Side-chain substitutions in a minibinder against a Colletotrichum chromo domain-containing protein

The target is a chromo domain-containing protein from the Colletotrichum acutatum species complex, possibly a single domain of it: MRHAAASADHQRIDVVQLIGHRVSRRDRSRIELCVLRPNHAKSWQPEREVQINAPDEWLAYTSSIEHRACLGEHQRDKWHILAVHSHWIVLAIKGRRKDRKVMFRVSWEGSPERTSITERSARLRSSAMVAEYWHHWGGRDTALLDADIREA

The starting design is a 72-residue minibinder: MNPDKPRSEYTPGELFRALMAADAVIREMRKAVKTEEELAEVEAEIQRRYGLLYEPGELKTAARMTLHRLRR

Predicted structure:
């Protein structure tokens, strides 16, 4: 309907295509992408920004090219969280004892996939991003009162 | 968009595109909500259209963020 078309058109108008990739000079574990714009201007942008703002163009480029291969061997395993999308609680019942664990659904710089990781793992990767997520919820305790609960 | 197609039947690229498109529409639908009564109607519509694309409970979590906005 009207809303979906307007949003998609805005993002796509800013980028014609991606024409290159390189290791970021600021962070050897991150990638910059060369963006070609409608006015033929070229610029190097952080992958994070391109993935968020031009997702169709990003997917087209990264589907045909193993762009992360440009990272050093030790850097390829360093994945950066793009966004935290949701949370839930996992209960593990061991006899009469209950363990609870907070899980996040996250997306990653450089990947089209979303995965599930623990809150602890997410905090180790970016405590700021986790804090921002809880802040948008009005605080961790508030967010967890009505959280979806799943069995392990 | 096929609301009855489960996410397991998408390729990774198809799912990425479907989620990006769905995220955009959902964001606009939620942004337009002005009252708590409208929120319930909008969230039911979102769940009907897109529920099979997301993990169980994933859309519910985002709805609570909208509710917090309306109550401030």
């Amino acid at each position: 309907m009207r809303h979906a078309a307007a949003s998609a058109d805005h993002q796509r108008i800013d980028v014609v295509q991606l024409i290159g990739h390189r290791v970021s000079r600021r962070d050897r574990s991150r990638i910059e992408l060369c963006v070609l714009r409608p006015n033929h201007a070229k610029s190097w942008q952080p992958e994070r920004e391109v993935q968020i703002n031009a997702p169709d163009e990003w997917l087209a480029y990264t589907s045909s090219i193993e762009h992360r291969a440009c990272l050093g061997e030790h850097q390829r395993d360093k994945w950066h969280i793009l966004a935290v999308h949701s949370h839930w609680i996992v209960l593990a019942i061991k006899g009469r004892r209950k363990d609870r664990k907070v899980m996040f659904r996250v997306s990653w710089e450089g990947s089209p996939e979303r995965t599930s990781i623990t809150e602890r793992s997410a905090r180790l990767r970016s405590s700021a991003m986790v804090a921002e997520y809880w802040h948008h919820w009005g605080g961790r305790d508030t967010a967890l009162l009505d959280a979806d609960i799943r069995e392990a | 968009m096929n609301p009855d197609k489960p996410r397991s039947e998408y390729t990774p690229g198809e799912l990425f595109r479907a989620l990006m498109a769905a995220d955009a529409v959902i964001r606009e639908m939620r942004k337009a909500v002005k009252t708590e009564e409208e929120l319930a109607e909008v969230e039911a519509e979102i769940q009907r259209r897109y529920g099979l694309l997301y993990e169980p409970g994933e859309l519910k979590t985002a709805a609570r963020m909208t509710l917090h906005r309306l109550r401030r």

All structures and binding outcomes here are computed predictions, not laboratory measurements.

The first step introduces Asp23Tyr + Pro56Trp into the binder, and predicted affinity is severely compromised. Asp23, in the first helix, forms a salt bridge with the target's Arg114, while Pro56, in the third helix, makes a backbone hydrogen bond to the target's Arg150. The variant cannot be placed reliably on the target. Lost charge pairing or added bulk could be responsible, and the starting sequence remains the working design.

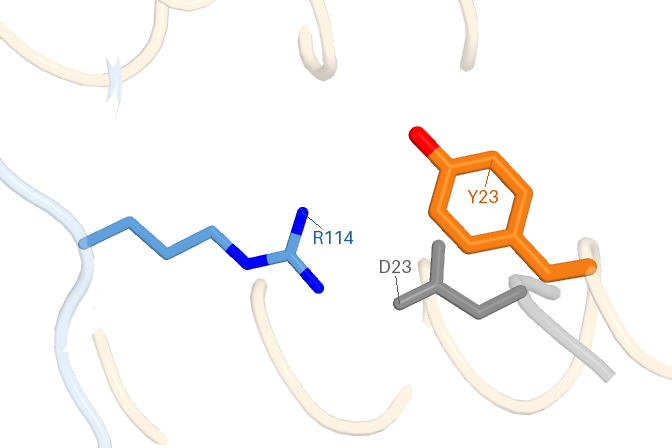
Asp23Tyr near the target's Arg114, with the variant laid onto the earlier pose, the old side chain gray, the new one orange and target residues blue. The close-ups each come from a single predicted structure, whose polar contacts are dashed; the text counts only contacts that most of the models share.

For Pro56Gln + His68Leu, the predicted effect on binding is unfavorable. Glutamine removes the backbone restraint of proline, and leucine replaces a polar aromatic ring in the third helix that rests against the target's Trp137. The model finds no dependable binding arrangement, and the two effects cannot be separated. Neither substitution is kept.

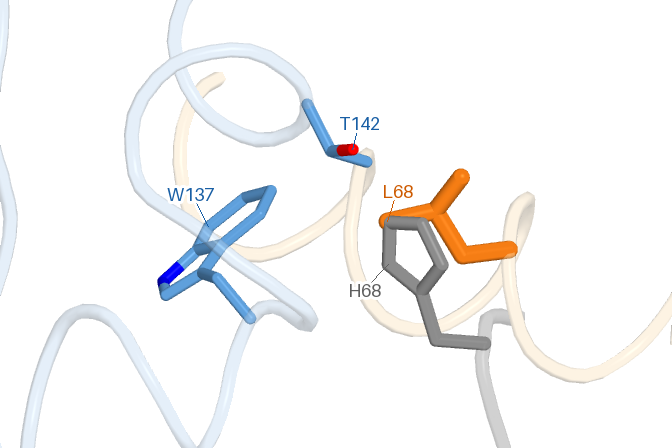
His68Leu with the target's Trp137 and Thr142.

With Leu19Ile + Glu28Asp, the complex is likely looser than with the working design. Both lie in the binder's first helix, where Leu19 lies against the target's Arg114 and Glu28 has no lasting target contact. Isoleucine branches closer to the backbone and aspartate is less suited to helices, so either might disturb this segment. The variant's placement is uncertain, and both are dropped.

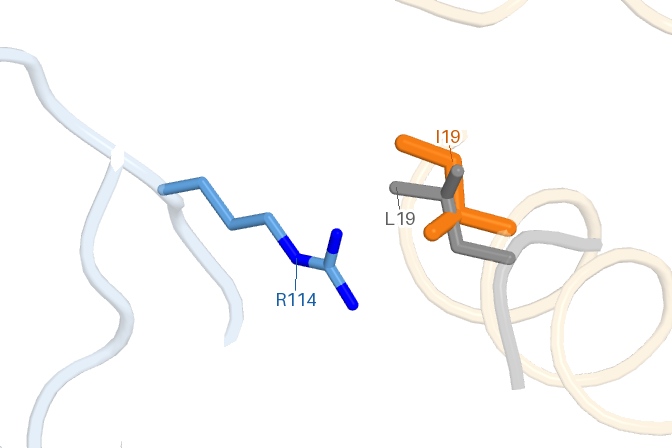
Leu19Ile beside the target's Arg114.

The Leu19Ala variant is predicted to bind much worse. Alanine removes most of the hydrocarbon that meets the target's Arg114, and no convincing pose emerges. Arginine has a long nonpolar stem beneath its charged tip, which leucine probably helps cover. Leu19 stays.

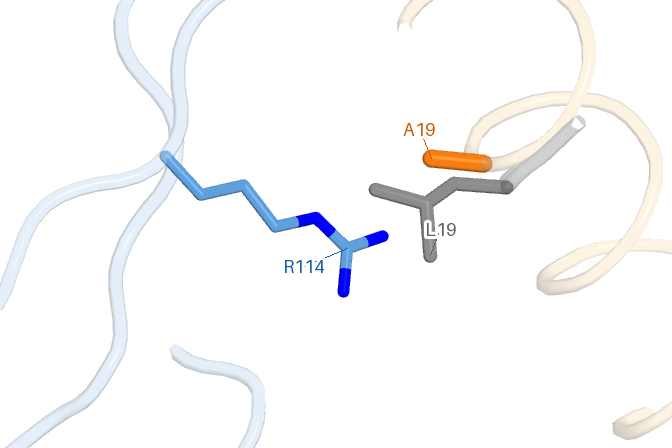
Leu19Ala beside the target's Arg114.

Introduced alone, Leu19Met lowers the predicted affinity. Methionine is hydrophobic and similar in size to leucine, but unbranched and more flexible, and the binding geometry is again unresolved. Together with isoleucine and alanine, this suggests that the fit near the target's Arg114 depends on leucine's shape as well as its bulk. The working design is unchanged.

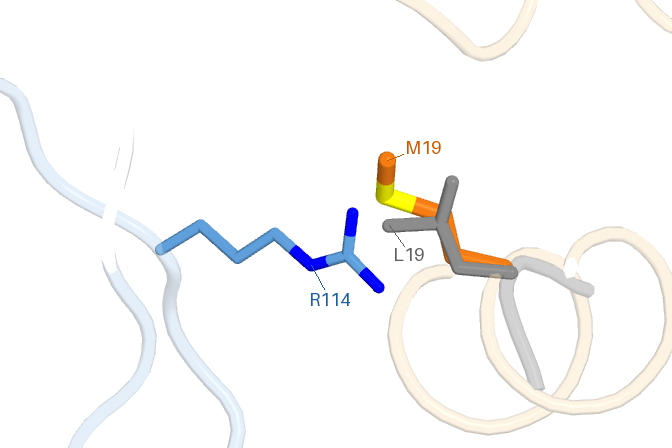
Leu19Met beside the target's Arg114.

The computed effect of Phe16Tyr + Asp23Leu is strongly unfavorable. Phe16, in the binder's first helix, nestles against the target's Pro55, Trp58, Leu59 and Pro112. Tyrosine brings a hydroxyl to this nonpolar patch, while leucine at position 23 cannot form the salt bridge with the target's Arg114. Either could explain why the model fails to settle on a pose, and both are discarded.

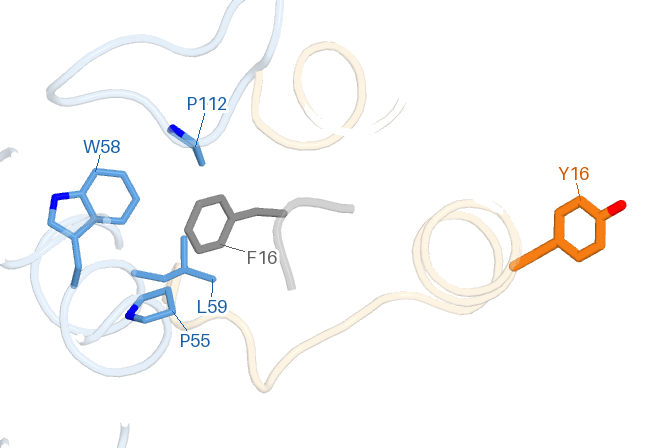
Phe16Tyr, laid onto the earlier pose, with the target's Pro55, Trp58, Leu59 and Pro112.

A binder bearing Gly13Leu + Arg17Lys likely forms a looser complex. In the first helix, Gly13 only grazes the target's Leu59, and Arg17 leans against the same residue. Leucine may crowd a close approach, or lysine may be a poor stand-in for the longer arginine, but without a trustworthy pose these remain guesses. The pair is not retained.

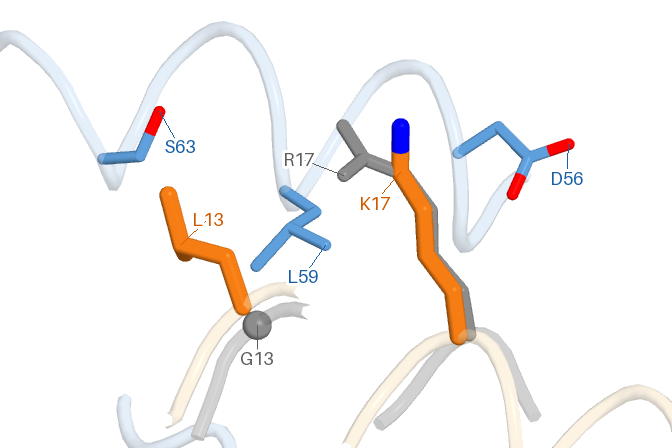
Gly13Leu + Arg17Lys with the target's Asp56, Leu59 and Ser63.

The Gly57His + Lys60Arg variant is predicted to bind better. In the third helix, Gly57 scarcely reaches the target's Asp148 and Arg150, and Lys60 has no consistent partner. His57 now packs against both of those residues and the target's Trp88, and hydrogen bonds to Arg150. Arg60 contacts Asp148 and forms a salt bridge with it.

Elsewhere, the binder's Met65 gains contact with the target's Ala143, while Glu55 loses its packing on the target's Arg105 and Pro56 its hydrogen bond to Arg150. Filling an unused space and pairing a charge plausibly outweigh these losses, although this step cannot divide the credit. Both substitutions enter the working design.

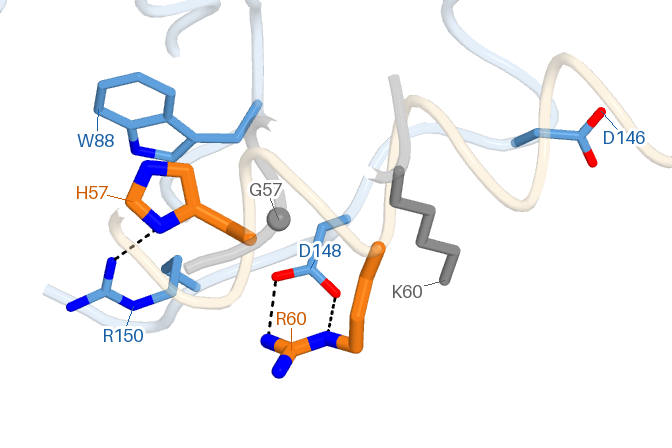
Gly57His + Lys60Arg with the target's Trp88, Asp146, Asp148 and Arg150.

Introducing Asp23Trp sharply reduces the predicted affinity. A large neutral ring replaces the carboxylate paired with the target's Arg114, and the binder has no well-defined placement. Unlike the earlier tyrosine and leucine, this replacement is made alone. All three are larger and uncharged, so the position probably needs negative charge, small size or both. Asp23 stays.

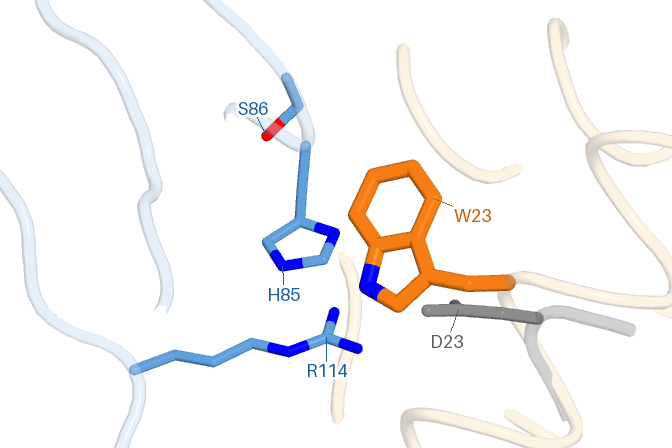
Asp23Trp, laid onto the earlier pose, with the target's His85, Ser86 and Arg114.

For Met20Arg + His57Asn, the predicted effect is about neutral. In the first helix, Arg20 packs against the target's Pro55 as methionine does, presumably through its nonpolar stem. Asn57 keeps the contact with the target's Trp88 but gives up those with Asp148 and Arg150. Meanwhile, the binder's Glu55 regains its packing on Arg105, and its Arg64 hydrogen bonds to the backbone of the target's Asp146. Gains and losses may cancel, and the working design keeps Met20 and His57.

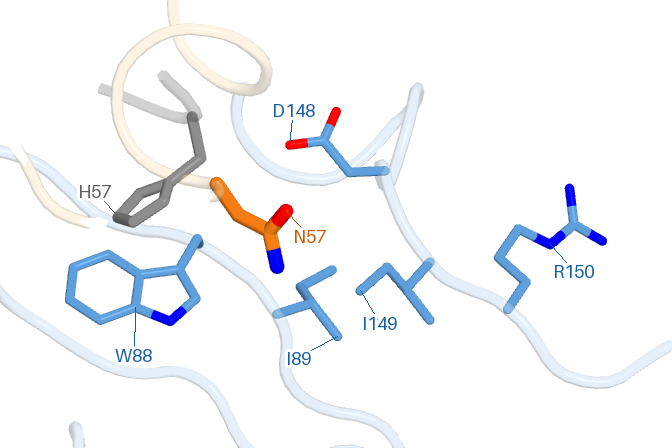
His57Asn with the target's Trp88, Ile89, Asp148, Ile149 and Arg150.

With Met65Arg, the complex is likely tighter than with the working design. Met65, in the third helix, lies against the target's Trp137 and Ala143. Arginine keeps the Trp137 contact and adds a hydrogen bond to the backbone of the target's His136. The binder's Glu58 and Thr61 also gain packing on Trp88 and Trp137, respectively, while His57 loses its hydrogen bond to Arg150. Arginine probably suits this site because it combines a long packing surface with a hydrogen-bond donor. It is carried forward.

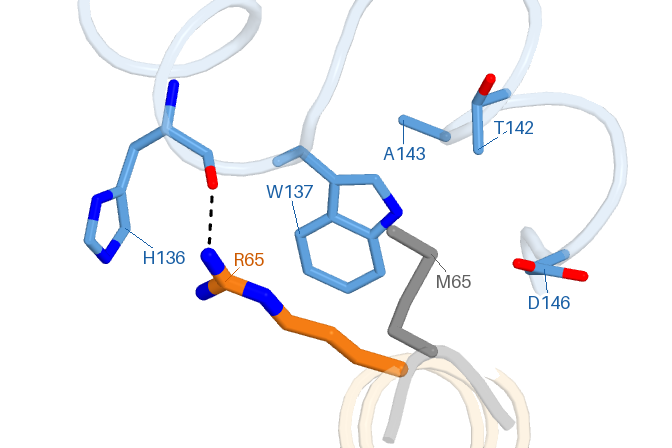
Met65Arg with the target's His136, Trp137, Thr142, Ala143 and Asp146.

The His57Gly reversion is predicted to bind worse. By now His57 packs against the target's Trp88, Asp148 and Arg150 and hydrogen bonds to Asp148, whereas glycine only brushes the latter two. The binder's Pro56 recovers its backbone hydrogen bond, but Glu58 loses its Trp88 contact and its salt bridge with Arg105, and Arg60 loses its packing on Asp148. Since asparagine is tolerated alongside Met20Arg, what matters may be a side chain that reaches Trp88 and supports its neighbors. His57 stays.

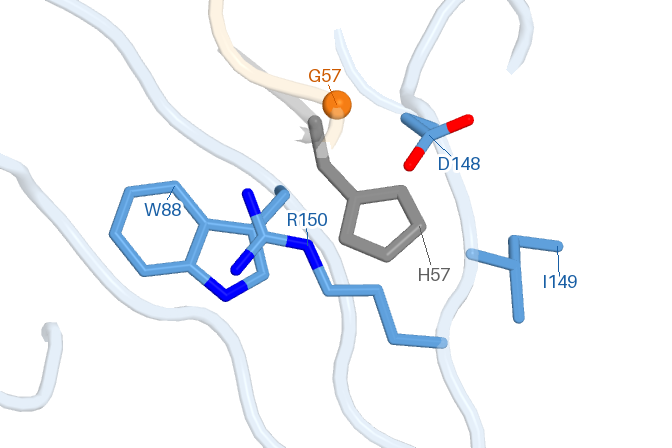
His57Gly with the target's Trp88, Asp148, Ile149 and Arg150.

Introduced into the binder, Arg60Glu greatly weakens the predicted affinity. The salt-bridge partner of the target's Asp148 becomes a like charge, and no reliable pose is found. Repulsion is a reasonable explanation, since the starting lysine allows a pose even without a steady contact. Arg60 is retained.

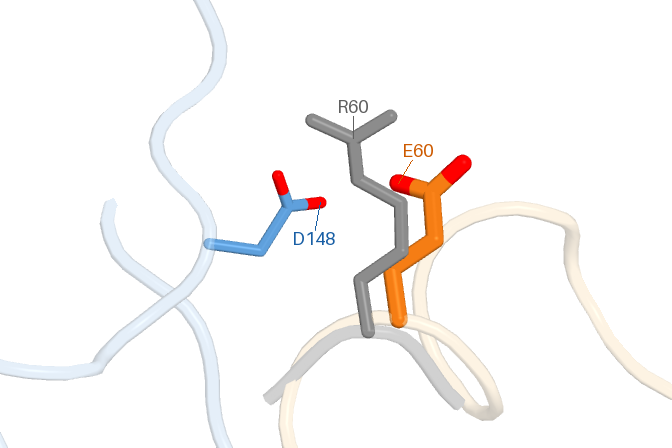
Arg60Glu with the target's Asp148.

The computed effect of Glu41Ala is favorable. This position lies in the binder's second helix, and neither side chain makes a persistent contact with the target. The only change noted at the interface is the loss of a hydrogen bond from the binder's Arg64 to the backbone of the target's Ala147, so the contacts do not explain the gain. Alanine favors helices and might steady the fold. It joins the working design.

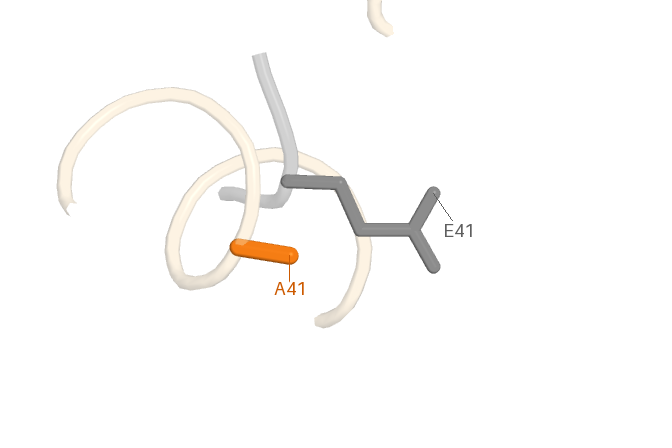
Glu41Ala, with no target residue close enough to be drawn.

With Asn2Thr + His57Gly, the complex is likely far looser. Position 2, in the binder's N-terminal loop, has no regular target contact either way. Glycine at 57 again gives up histidine's packing and hydrogen bond, leaving only a faint touch on the target's Asp148. The binder's Thr61 and His68 also lose packing on the target's Ala147 and Asp146, respectively. This agrees with the earlier reversion, but the larger drop cannot be assigned to Asn2Thr, because the working design has also changed. Neither is kept.

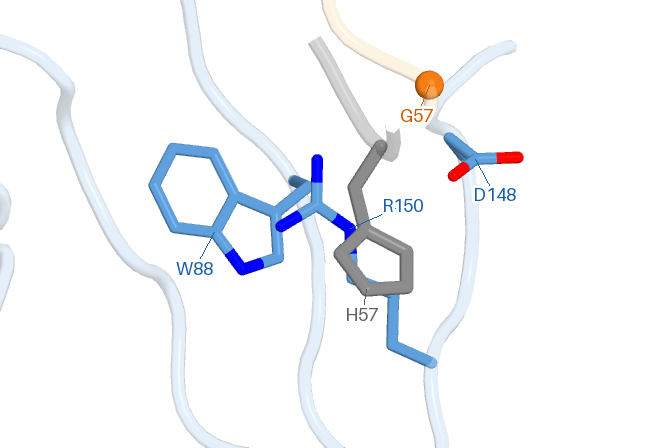
His57Gly with the target's Trp88, Asp148 and Arg150.

The Asp4Thr variant is predicted to bind worse. Neither residue at this N-terminal loop position engages the target steadily, and the binder's Glu58 actually gains contact with the target's Ser86. The contacts leave the decline unexplained, and Asp4 stays.

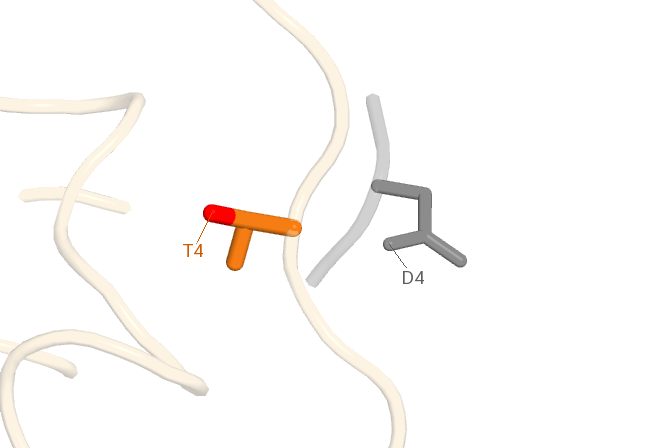
Asp4Thr, with the old binder laid onto the new pose and no target residue close enough to be drawn.

The best design overall carries Glu41Ala + Gly57His + Lys60Arg + Met65Arg. It has a confidently modelled interface and is predicted to bind far better than the starting design.

Its sequence is: MNPDKPRSEYTPGELFRALMAADAVIREMRKAVKTEEELAAVEAEIQRRYGLLYEPHELRTAARRTLHRLRR

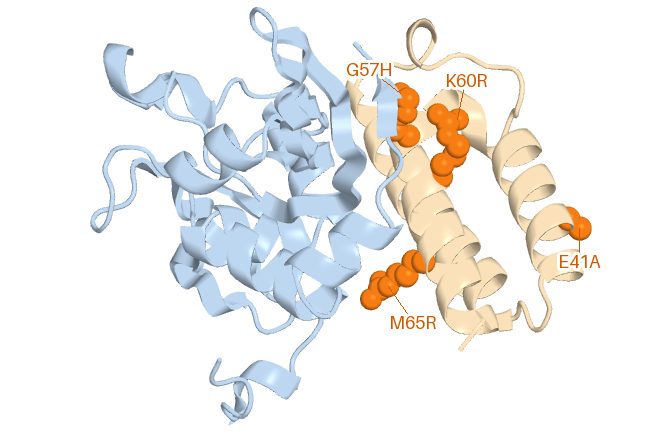
The whole final complex, with the target pale blue, the binder pale orange and the side chains that differ from the start as orange spheres.

For this target, the predictions favor a binder that engages through two helices. On the first, they favor keeping the nonpolar ring of Phe16 against the target's Pro55, Trp58, Leu59 and Pro112, with leucine at 19 and aspartate at 23 to meet the target's Arg114. The binder's Arg17 pairs with the target's Asp56, and position 20 supplies a long side chain against Pro55. The preferences at 16 and 17 are less certain, since each is changed only alongside another substitution.

On the third helix, the predictions favor a side chain at 57 that reaches the target's Trp88, such as histidine, an arginine at 60 facing Asp148, and an arginine at 65 that lies against Trp137 and bonds to the backbone of His136. Around these, the binder's Glu58, Thr61, Arg64 and His68 hydrogen bond to the target's Ser86, His87, Leu145, Asp146 and Asp148, while Glu55 in the preceding loop pairs with Arg105. Away from the interface, alanine is favored at 41 and aspartate at 4, for reasons the contacts do not reveal. The predictions argue against reshaping Leu19, putting a larger neutral residue at 23, leaving glycine at 57, or facing the target's Asp148 with a negative charge at 60.